# Side-chain replacements in a minibinder against an XRE-family regulator

The target was a transcriptional regulator with an XRE-family HTH domain, from Nocardioidaceae.

Target sequence: MSRTDNAKTLAKAMGVRLRRRRKELGLSLSEVGRRSDVSPSYLTAVEAGTSTASLQVLARIAHALELTLGDFIAEQTVASVKAGRLDPKPGTHLVSSDTLQLKVAFANAEPDETGTCPLDVAGSSVVIVVRSGHLTVDVDDQTWQLEEGDSLHAQQPRQIRWRSGSSPSAFIWASAPPSIG

Starting binder sequence: SPKDEVPAVDITKMYAEVKNANLKDSARILAKRMNEKGYRPKQKEIATEFLAKQLGMPELKEEVEKNQ

Modelled complex:
């Protein structure tokens, strides 16, 4: 994950937005500094994205620029896109971000391997898709045989257990809470 | 105290990660991020209180504490 790169990008975007607002109000760095009790040199660094303000300092700057701190923070959040690739290594690998309500995982199982659902099933709907191989799945005491290309959707299962066939199996898990929001 | 300050970029990133999550997922993610960043107890308090208001989740502090 490129978290360091994301922080630099965010700091620069925040600085650009603060400078734009200052210019909109016709204020000098000295005037904003006076209003916010922050040195003009520090403000220059914040606007350039080379220094990041603390939440507390940003609150003072936002106030000086007639911005609401909460709204400023919210407008910095943008849609993100993250491309990925299925991991061919054995085991289970999260595909989705761990911050989403929709969880997606990819599993590579050895022959005759057994396991349970790698996602939280409590109060959720769960989908299993078999990419390759053969999978026997027990959902709440009912048994299903899934071949390559088959899928199984379980609404609010209490327990899921699986077992791969005599050859390696690859399958995808997806889960999400009920759509009632 | 400067040691208790919370970087604004941290708050913005945490808000972005949890703004569409439910209470339990928000609390779990926030606890994880603050621990990764090595936040001092006061920093955790400041960040959590701000995010609780921002997200409209008054229960967030108690829920985060369950994940500590």
């Amino acid at each position: 994950m490129s978290r360091t790169d994301n922080a630099k990008t965010l700091a620069k975007a925040m600085g650009v937005r603060l400078r734009r607002r200052r210019k909109e109000l016709g204020l000098s760095l000295s005037e904003v500094g006076r209003r916010s009790d922050v040195s003009p040199s520090y403000l220059t660094a914040v606007e350039a994205g080379t220094s990041t303000a603390s939440l507390q300092v940003l609150a003072r700057i936002a106030h000086a620029l007639e911005l609401t701190l909460g709204d400023f923070i919210a407008e910095q959040t943008v849609a993100s896109v993250k491309a990925g690739r299925l991991d061919p290594k054995p085991g289970t690998h999260l595909v989705s971000s761990d911050t989403l309500q929709l969880k997606v995982a990819f599993a590579n199982a050895e022959p005759d391997e057994t396991g349970t659902c790698p996602l939280d099933v409590a109060g959720s709907s769960v989908v299993i898709v078999v990419r390759s191989g053969h999978l026997t799945v027990d959902v709440d005491d009912q048994t299903w045989q899934l071949e390559e290309g088959d899928s199984l959707h379980a609404q609010q299962p209490r327990q899921i257990r699986w077992r791969s066939g005599s050859s390696p199996s690859a399958f995808i898990w997806a889960s999400a809470p009920p759509s009632i929001g | 105290s400067p040691k208790d300050e919370v970087p604004a970029v941290d708050i913005t990133k945490m808000y972005a990660e949890v703004k569409n999550a439910n209470l339990k997922d928000s609390a779990r993610i926030l606890a994880k991020r603050m621990n990764e960043k090595g936040y001092r107890p006061k920093q955790k308090e400041i960040a959590t209180e701000f995010l609780a208001k921002q997200l409209g989740m008054p229960e967030l502090k108690e829920e985060v504490e369950k994940n500590q």

All structures and binding changes described here were computed, not measured.

## 1. Ala21

The first mutant had serine in place of the binder's Ala21, a loop residue with no lasting target contact. Predicted binding was essentially unchanged. Serine found no steady partner either, so the starting design remained the current lead.

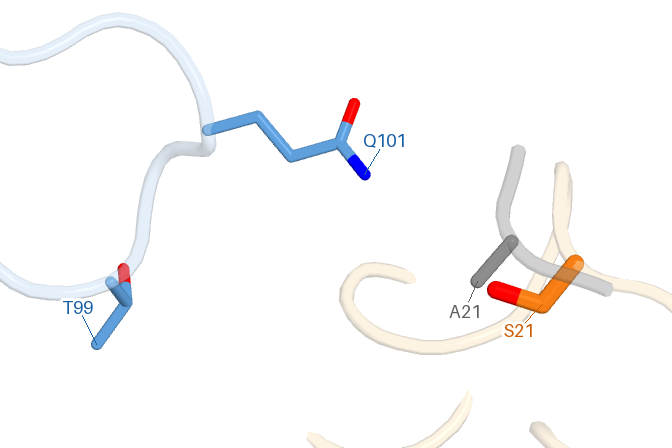
Serine (orange) in place of Ala21 (gray), with target residues Thr99 and Gln101 (blue). Dashes in these pictures mark polar contacts in a single prediction; some don't hold up in repeat predictions, and the text doesn't count them.

## 2. Lys13 and Ala16

Helix 1 received phenylalanine in place of Lys13, which touched target Leu10, and isoleucine in place of Ala16, which touched target Thr77. The pair was predicted to improve binding and became the current lead.

Phe13 reached target Asn6, Leu10 and Val78, while Ile16 covered target Gln76, Thr77 and Val78. Burying more nonpolar surface probably outweighed the hydrogen bonds lost elsewhere, though the two contributions could not be separated.

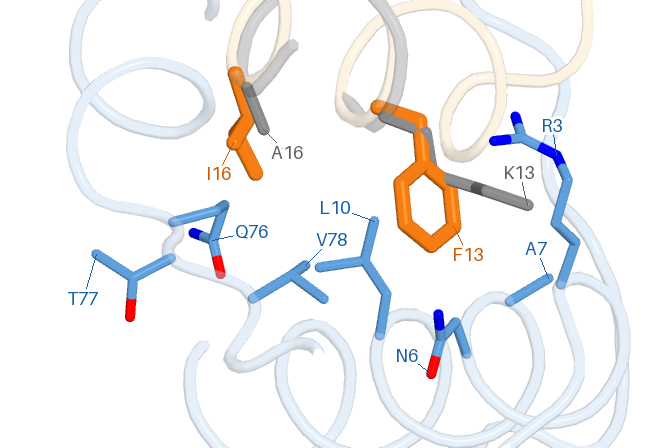
Phe13 and Ile16 replacing lysine and alanine, near target Asn6, Leu10, Thr77 and Val78.

## 3. Thr12

Valine went in place of Thr12, which lay in helix 1 against target Leu10, Met14, Ile73 and Gln76. This mutant came out ahead in the prediction and took over as the current lead.

Valine kept the same neighbors. It has nearly threonine's shape, with a methyl where the hydroxyl was, so it likely suited this mostly hydrophobic pocket without demanding more room.

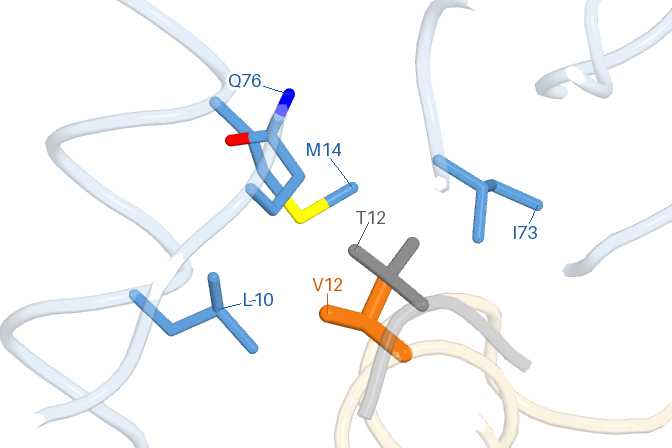
Valine in place of Thr12, among target Leu10, Met14, Ile73 and Gln76.

## 4. Glu17

Aspartate was tried in place of Glu17, a helix 1 residue resting on target Thr99. The prediction hardly moved, and the current lead stood. The shorter side chain only grazed Thr99, suggesting that this contact mattered little.

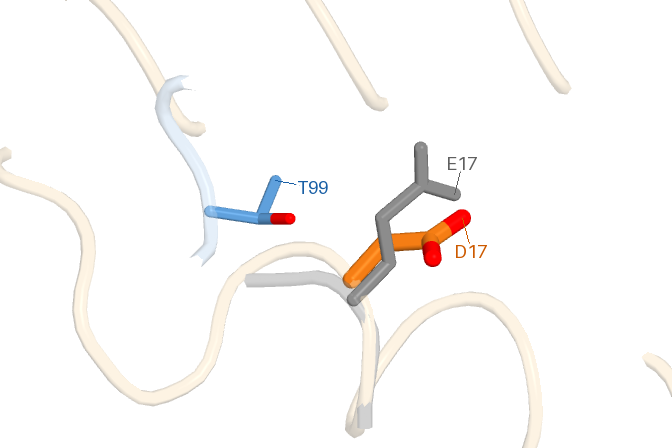
Aspartate in place of Glu17, with target Thr99.

## 5. Val12 and Gln54

This mutant had methionine in place of the pocket residue Val12 and arginine in place of Gln54, which hydrogen-bonded from helix 3 to the backbone of target Gly70. It was predicted to bind much more weakly and was dropped.

Arg54 kept the hydrogen bond and added a salt bridge to target Asp71. However, Met12 lost target Gln76, and the binder's Phe13 and Ile16 left target Val78. The longer methionine may have displaced helix 1, but its effect was not isolated.

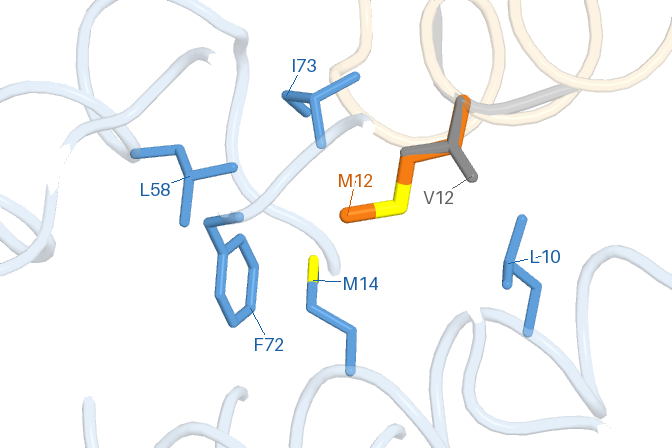
Methionine in place of Val12, near target Leu10, Met14 and Ile73, with the old binder laid onto the new pose.

## 6. Tyr15 and Phe50

Arginine went in place of both Tyr15, on helix 1 against target Ile73 and Ala74, and Phe50, on helix 3 against target Leu55, Leu69 and Ile73. The mutant came out far behind in the prediction and was discarded.

No reliable bound arrangement emerged. Putting charges where aromatic rings had covered hydrophobic surface was a plausible cause, though either replacement could have been responsible.

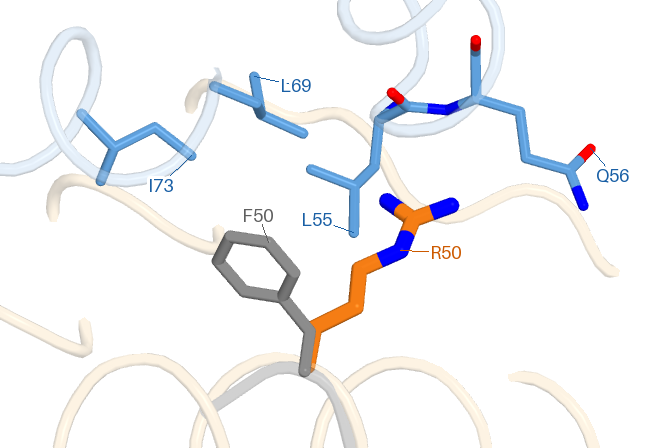
Arginine in place of Phe50, laid onto the earlier design's pose near target Leu55, Leu69 and Ile73.

## 7. Gln54

Leucine was put in place of Gln54, the hydrogen-bond partner of target Gly70. Predicted binding stayed about level, so the current lead kept glutamine.

Leu54 lay against target Gly70 and Ile73, while the binder's Tyr15 lost contact with Ile73. The new packing apparently just balanced what was given up.

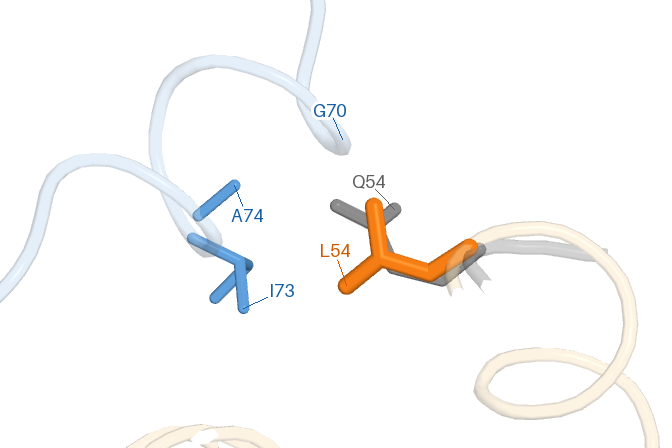
Leucine in place of Gln54, beside target Gly70, Ile73 and Ala74.

## 8. Val12

The next mutant had leucine in place of Val12, which sat among target Leu10, Met14, Ile73 and Gln76. This was predicted to impair binding severely and was not kept.

Leu12 touched only Leu10 and Met14, and the binder's Ile16 lost target Thr77. Hydrophobicity alone was evidently not enough: the pocket seemed to need valine's compact, β-branched shape.

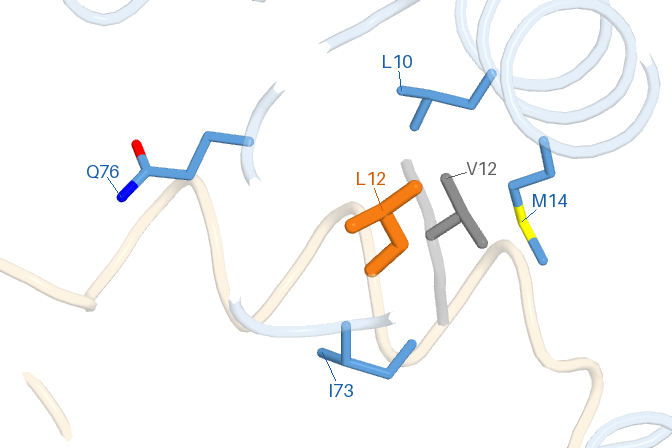
Leucine in place of Val12, with target Leu10, Met14, Ile73 and Gln76.

## 9. Asn20 and Gln54

Histidine went in place of Asn20, a loop residue touching target Gln101, and phenylalanine in place of Gln54, next to target Gly70. The prediction put this mutant far behind the current lead.

His20 had no stable contact, while Phe54 gave up the hydrogen bond and spread over target Gly70, Ile73 and Ala74. These contacts did not explain so large a loss or show which replacement caused it.

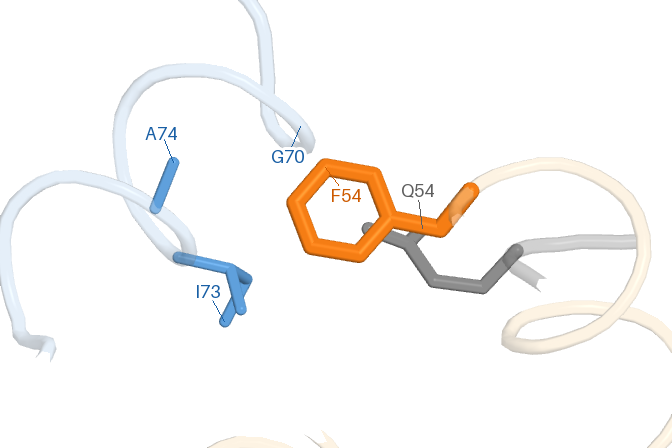
Phenylalanine in place of Gln54, beside target Gly70, Ile73 and Ala74.

## 10. Ala8, Tyr15 and Phe50

Isoleucine went in place of Ala8, which touched target Leu58 from helix 1 and formed a backbone hydrogen bond with target Ala53. With it came methionine in place of Tyr15 and glutamine in place of Phe50, both neighbors of target Ile73. Much weaker binding was predicted, and none was retained.

Ile8 kept the backbone bond and reached more of the target, but the binder's Ile11 and Val12 lost contacts. Met15 traded target Ala74 for Thr77, and Gln50 lost target Leu69. Crowding at position 8 and the removal of the rings could each have contributed.

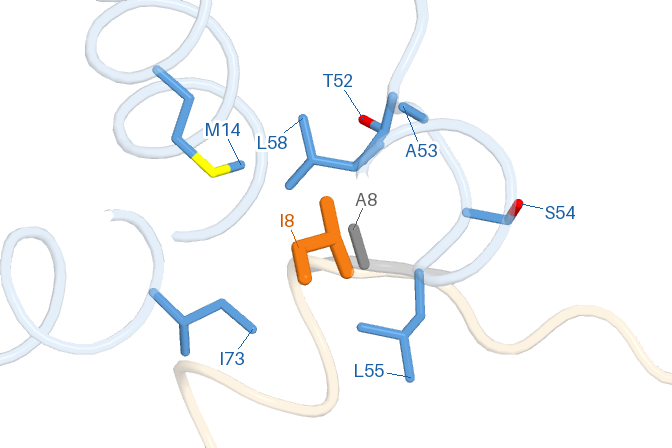
Isoleucine in place of Ala8, near target Met14, Ala53, Leu55, Leu58 and Ile73.

## 11. Pro7

Isoleucine was tried in place of Pro7, a loop residue that only brushed target Ala53, Ser54 and Leu55. The mutant was predicted to bind more weakly and was set aside.

Ile7 touched target Thr52, but the binder's Glu5 lost its hydrogen bond to target Ser54. Proline's rigidity may have helped hold this loop in its binding shape.

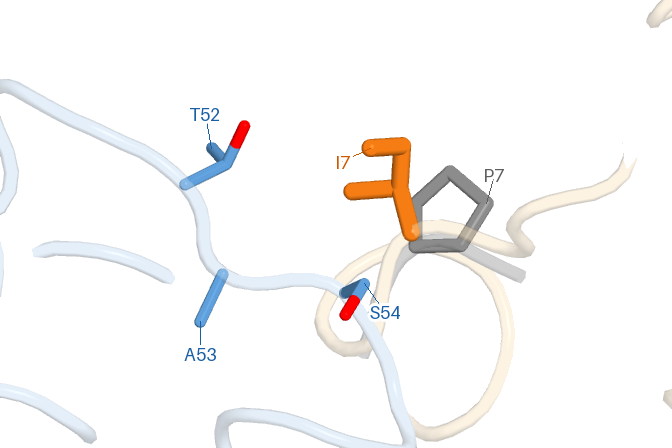
Isoleucine in place of Pro7, beside target Thr52, Ala53 and Ser54.

## 12. Gln54

Methionine went in place of Gln54, at its contact with target Gly70. The mutant tied with the current lead in the prediction and was not adopted.

Met54 covered target Gly70, Ile73 and Ala74, and the binder's Tyr15 again lost Ile73. As with leucine, nonpolar packing seemed an even trade for the hydrogen bond.

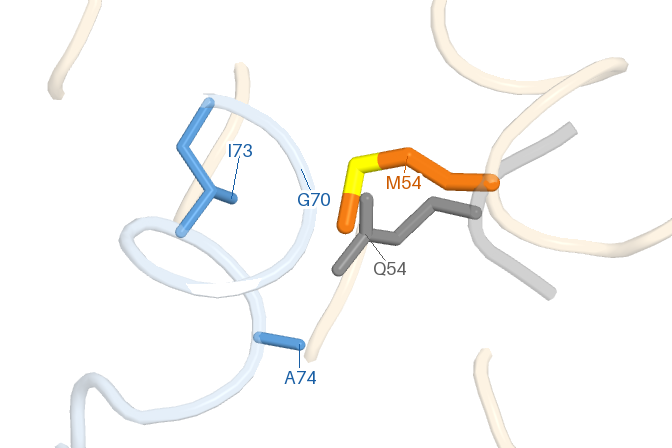
Methionine in place of Gln54, beside target Gly70, Ile73 and Ala74.

## 13. Glu5, Asn20 and Ile29

Asparagine went in place of Glu5, which hydrogen-bonded from the N-terminal loop to target Ser54. The mutant also had glutamine in place of Asn20, beside target Gln101, and tryptophan in place of Ile29, which grazed target Asp98 and Thr99 from helix 2. Together they were predicted to impair binding and were dropped.

Asn5 touched Ser54 without the hydrogen bond, and neither Gln20 nor Trp29 held a contact. These small losses may have added up.

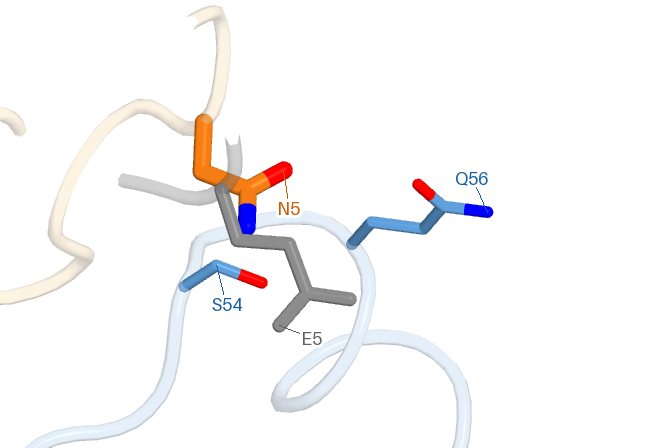
Asparagine in place of Glu5, with target Ser54 and Gln56.

## 14. Phe50

Leucine was put in place of Phe50, whose ring spanned target Leu55, Leu69 and Ile73. This mutant came out far behind in the prediction, leaving the current lead unchanged.

Leu50 reached only Leu55. Although hydrophobic, it was probably too small to cover the patch.

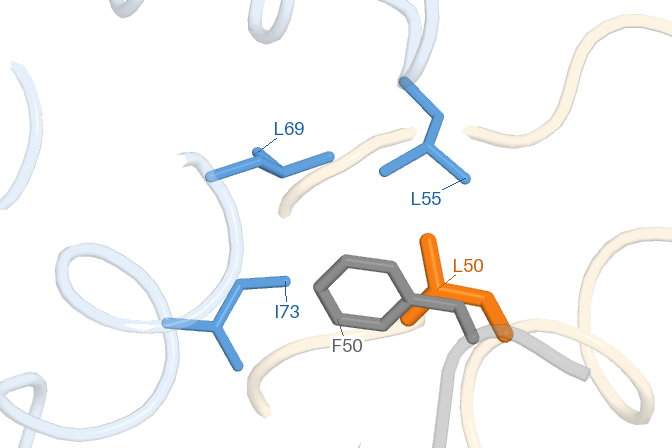
Leucine in place of Phe50, with target Leu55, Leu69 and Ile73.

## 15. Phe13, Phe50 and Gln54

Lysine returned in place of Phe13, which touched target Asn6, Ala7, Leu10 and Val78. Helix 3 received tryptophan in place of Phe50, on the target's Leu55 patch, and arginine in place of Gln54, beside target Gly70. The combination was predicted to bind far more weakly and was discarded.

Lys13 kept only Leu10. Trp50 held the patch and added Gly70, and Arg54 again paired with target Asp71. Lost packing at position 13 was a plausible cause, but tryptophan and arginine could not be cleared.

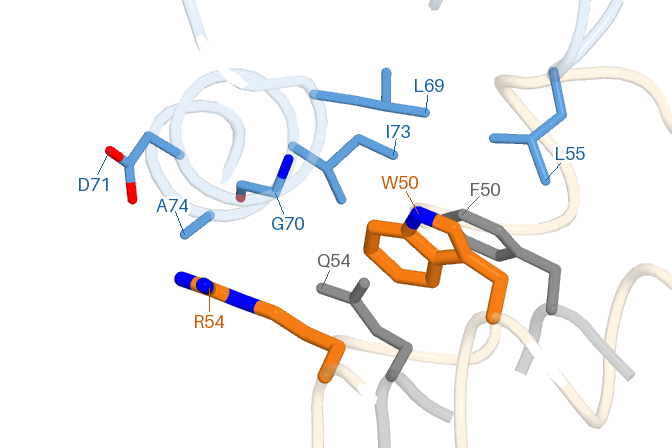
Tryptophan and arginine in place of Phe50 and Gln54, near target Leu55, Leu69, Gly70, Asp71 and Ile73.

## 16. Val9, Asp25 and Ile29

Alanine went in place of Val9, which met target Leu10, Ala11 and Thr52 from helix 1. Helix 2 received asparagine in place of Asp25, loosely near target Lys103, and valine in place of Ile29, loosely near target Asp98 and Thr99. The prediction placed this mutant far behind, and the current lead stayed.

Asn25 hydrogen-bonded to the Asp98 backbone and Val29 settled on Thr99, but Ala9 made only glancing contacts. The lost packing on helix 1 may have outweighed these peripheral gains, although it was not tested alone.

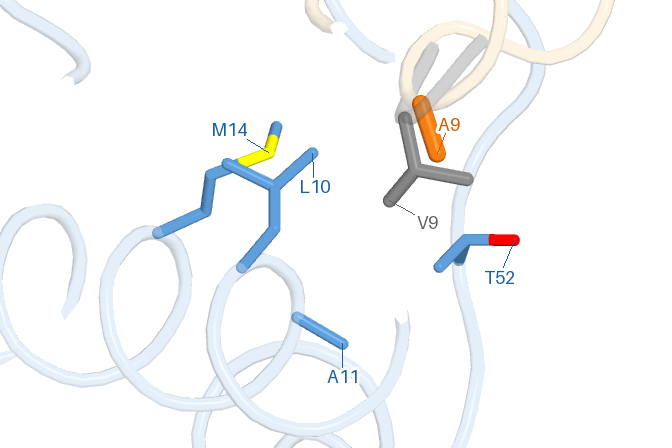
Alanine in place of Val9, near target Leu10, Ala11 and Thr52.

## 17. Ala8

Glutamate was tried in place of Ala8, which sat against target Leu58 and the backbone of target Ala53. It was predicted to impair binding greatly and was not kept.

The mutant yielded no trustworthy complex. A larger, charged side chain probably could not be buried in this close, nonpolar site.

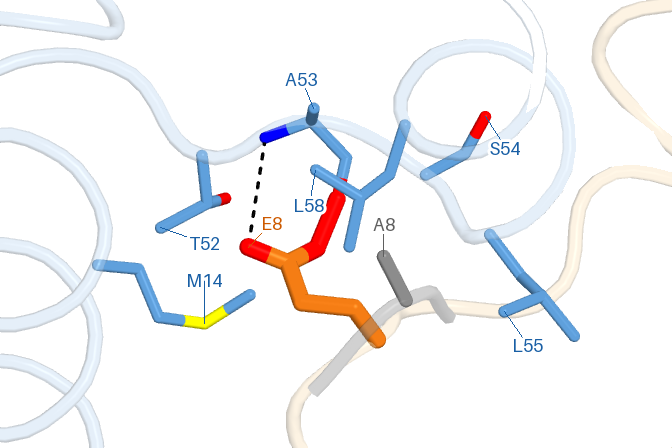
Glutamate in place of Ala8, with target Ala53, Leu55 and Leu58.

## 18. Glu5, Glu17 and Gln54

Aspartate went in place of both Glu5, hydrogen-bonded to target Ser54, and Glu17, resting on target Thr99. Leucine went in place of Gln54, beside target Gly70. This mutant was predicted to bind more tightly and became the current lead.

Asp5 kept the Ser54 bond and added hydrogen bonds to the backbone of target Leu55 and Gln56. Its shorter side chain seemed suited to capping the start of that helix. Asp17 formed a salt bridge with target Arg3, and Leu54 lay on target Gly70 and Ile73. Those two had each been neutral alone, which hinted at Asp5, but a joint effect remained possible.

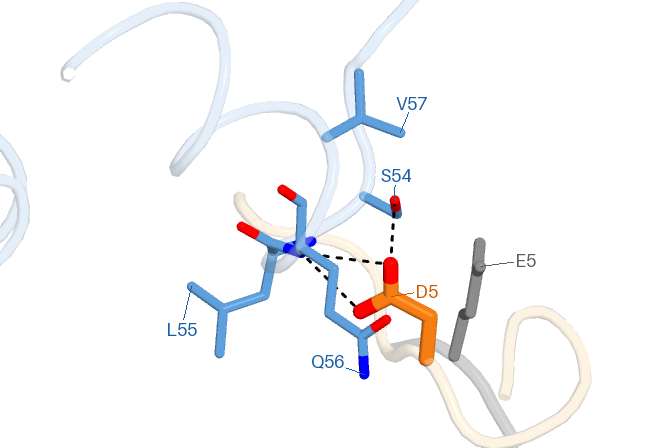
Aspartate in place of Glu5, beside target Ser54, Leu55, Gln56 and Val57.

## What the target wanted

Mutant 18 was the best design overall, carrying Asp5, Val12, Phe13, Ile16, Asp17 and Leu54. It was predicted, with a confidently modelled interface, to bind far more tightly than the starting design.

Final binder sequence: SPKDDVPAVDIVFMYIDVKNANLKDSARILAKRMNEKGYRPKQKEIATEFLAKLLGMPELKEEVEKNQ

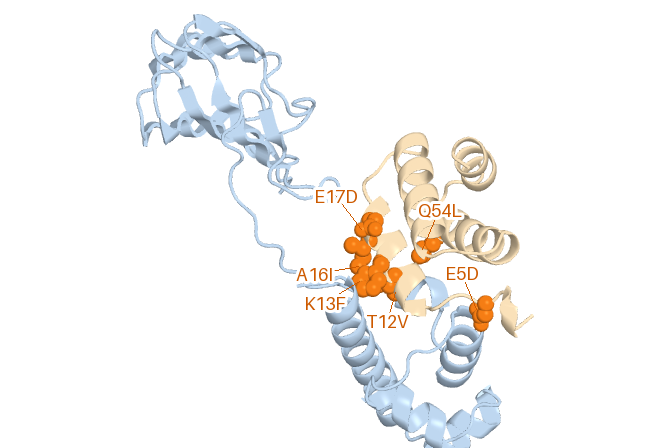
The final complex, with the target pale blue, the binder pale orange and the side chains that differ from the start as orange spheres.

The predictions favored a closely fitted hydrophobic core. On the binder, this meant compact valine at position 12, in the pocket of target Leu10, Met14 and Ile73, and phenylalanine at 50, across target Leu55, Leu69 and Ile73. The best design also kept small Ala8, along with Val9 and Tyr15, and the binder's Phe13 and Ile16 together extended the packing to target Val78.

At the edge, the predictions favored a loop with Pro7, backbone bonds from Val6 and Ala8 to target Leu55 and Ala53, and an acidic residue at 5 bonding to target Ser54. Position 17 accepted either acid, and position 54 accepted glutamine, leucine or methionine.

They disfavored a larger residue at 12, a smaller one at 50, and charges on the hydrophobic face, especially at 8. New salt bridges or hydrogen bonds at the rim did not rescue mutants that had lost core packing.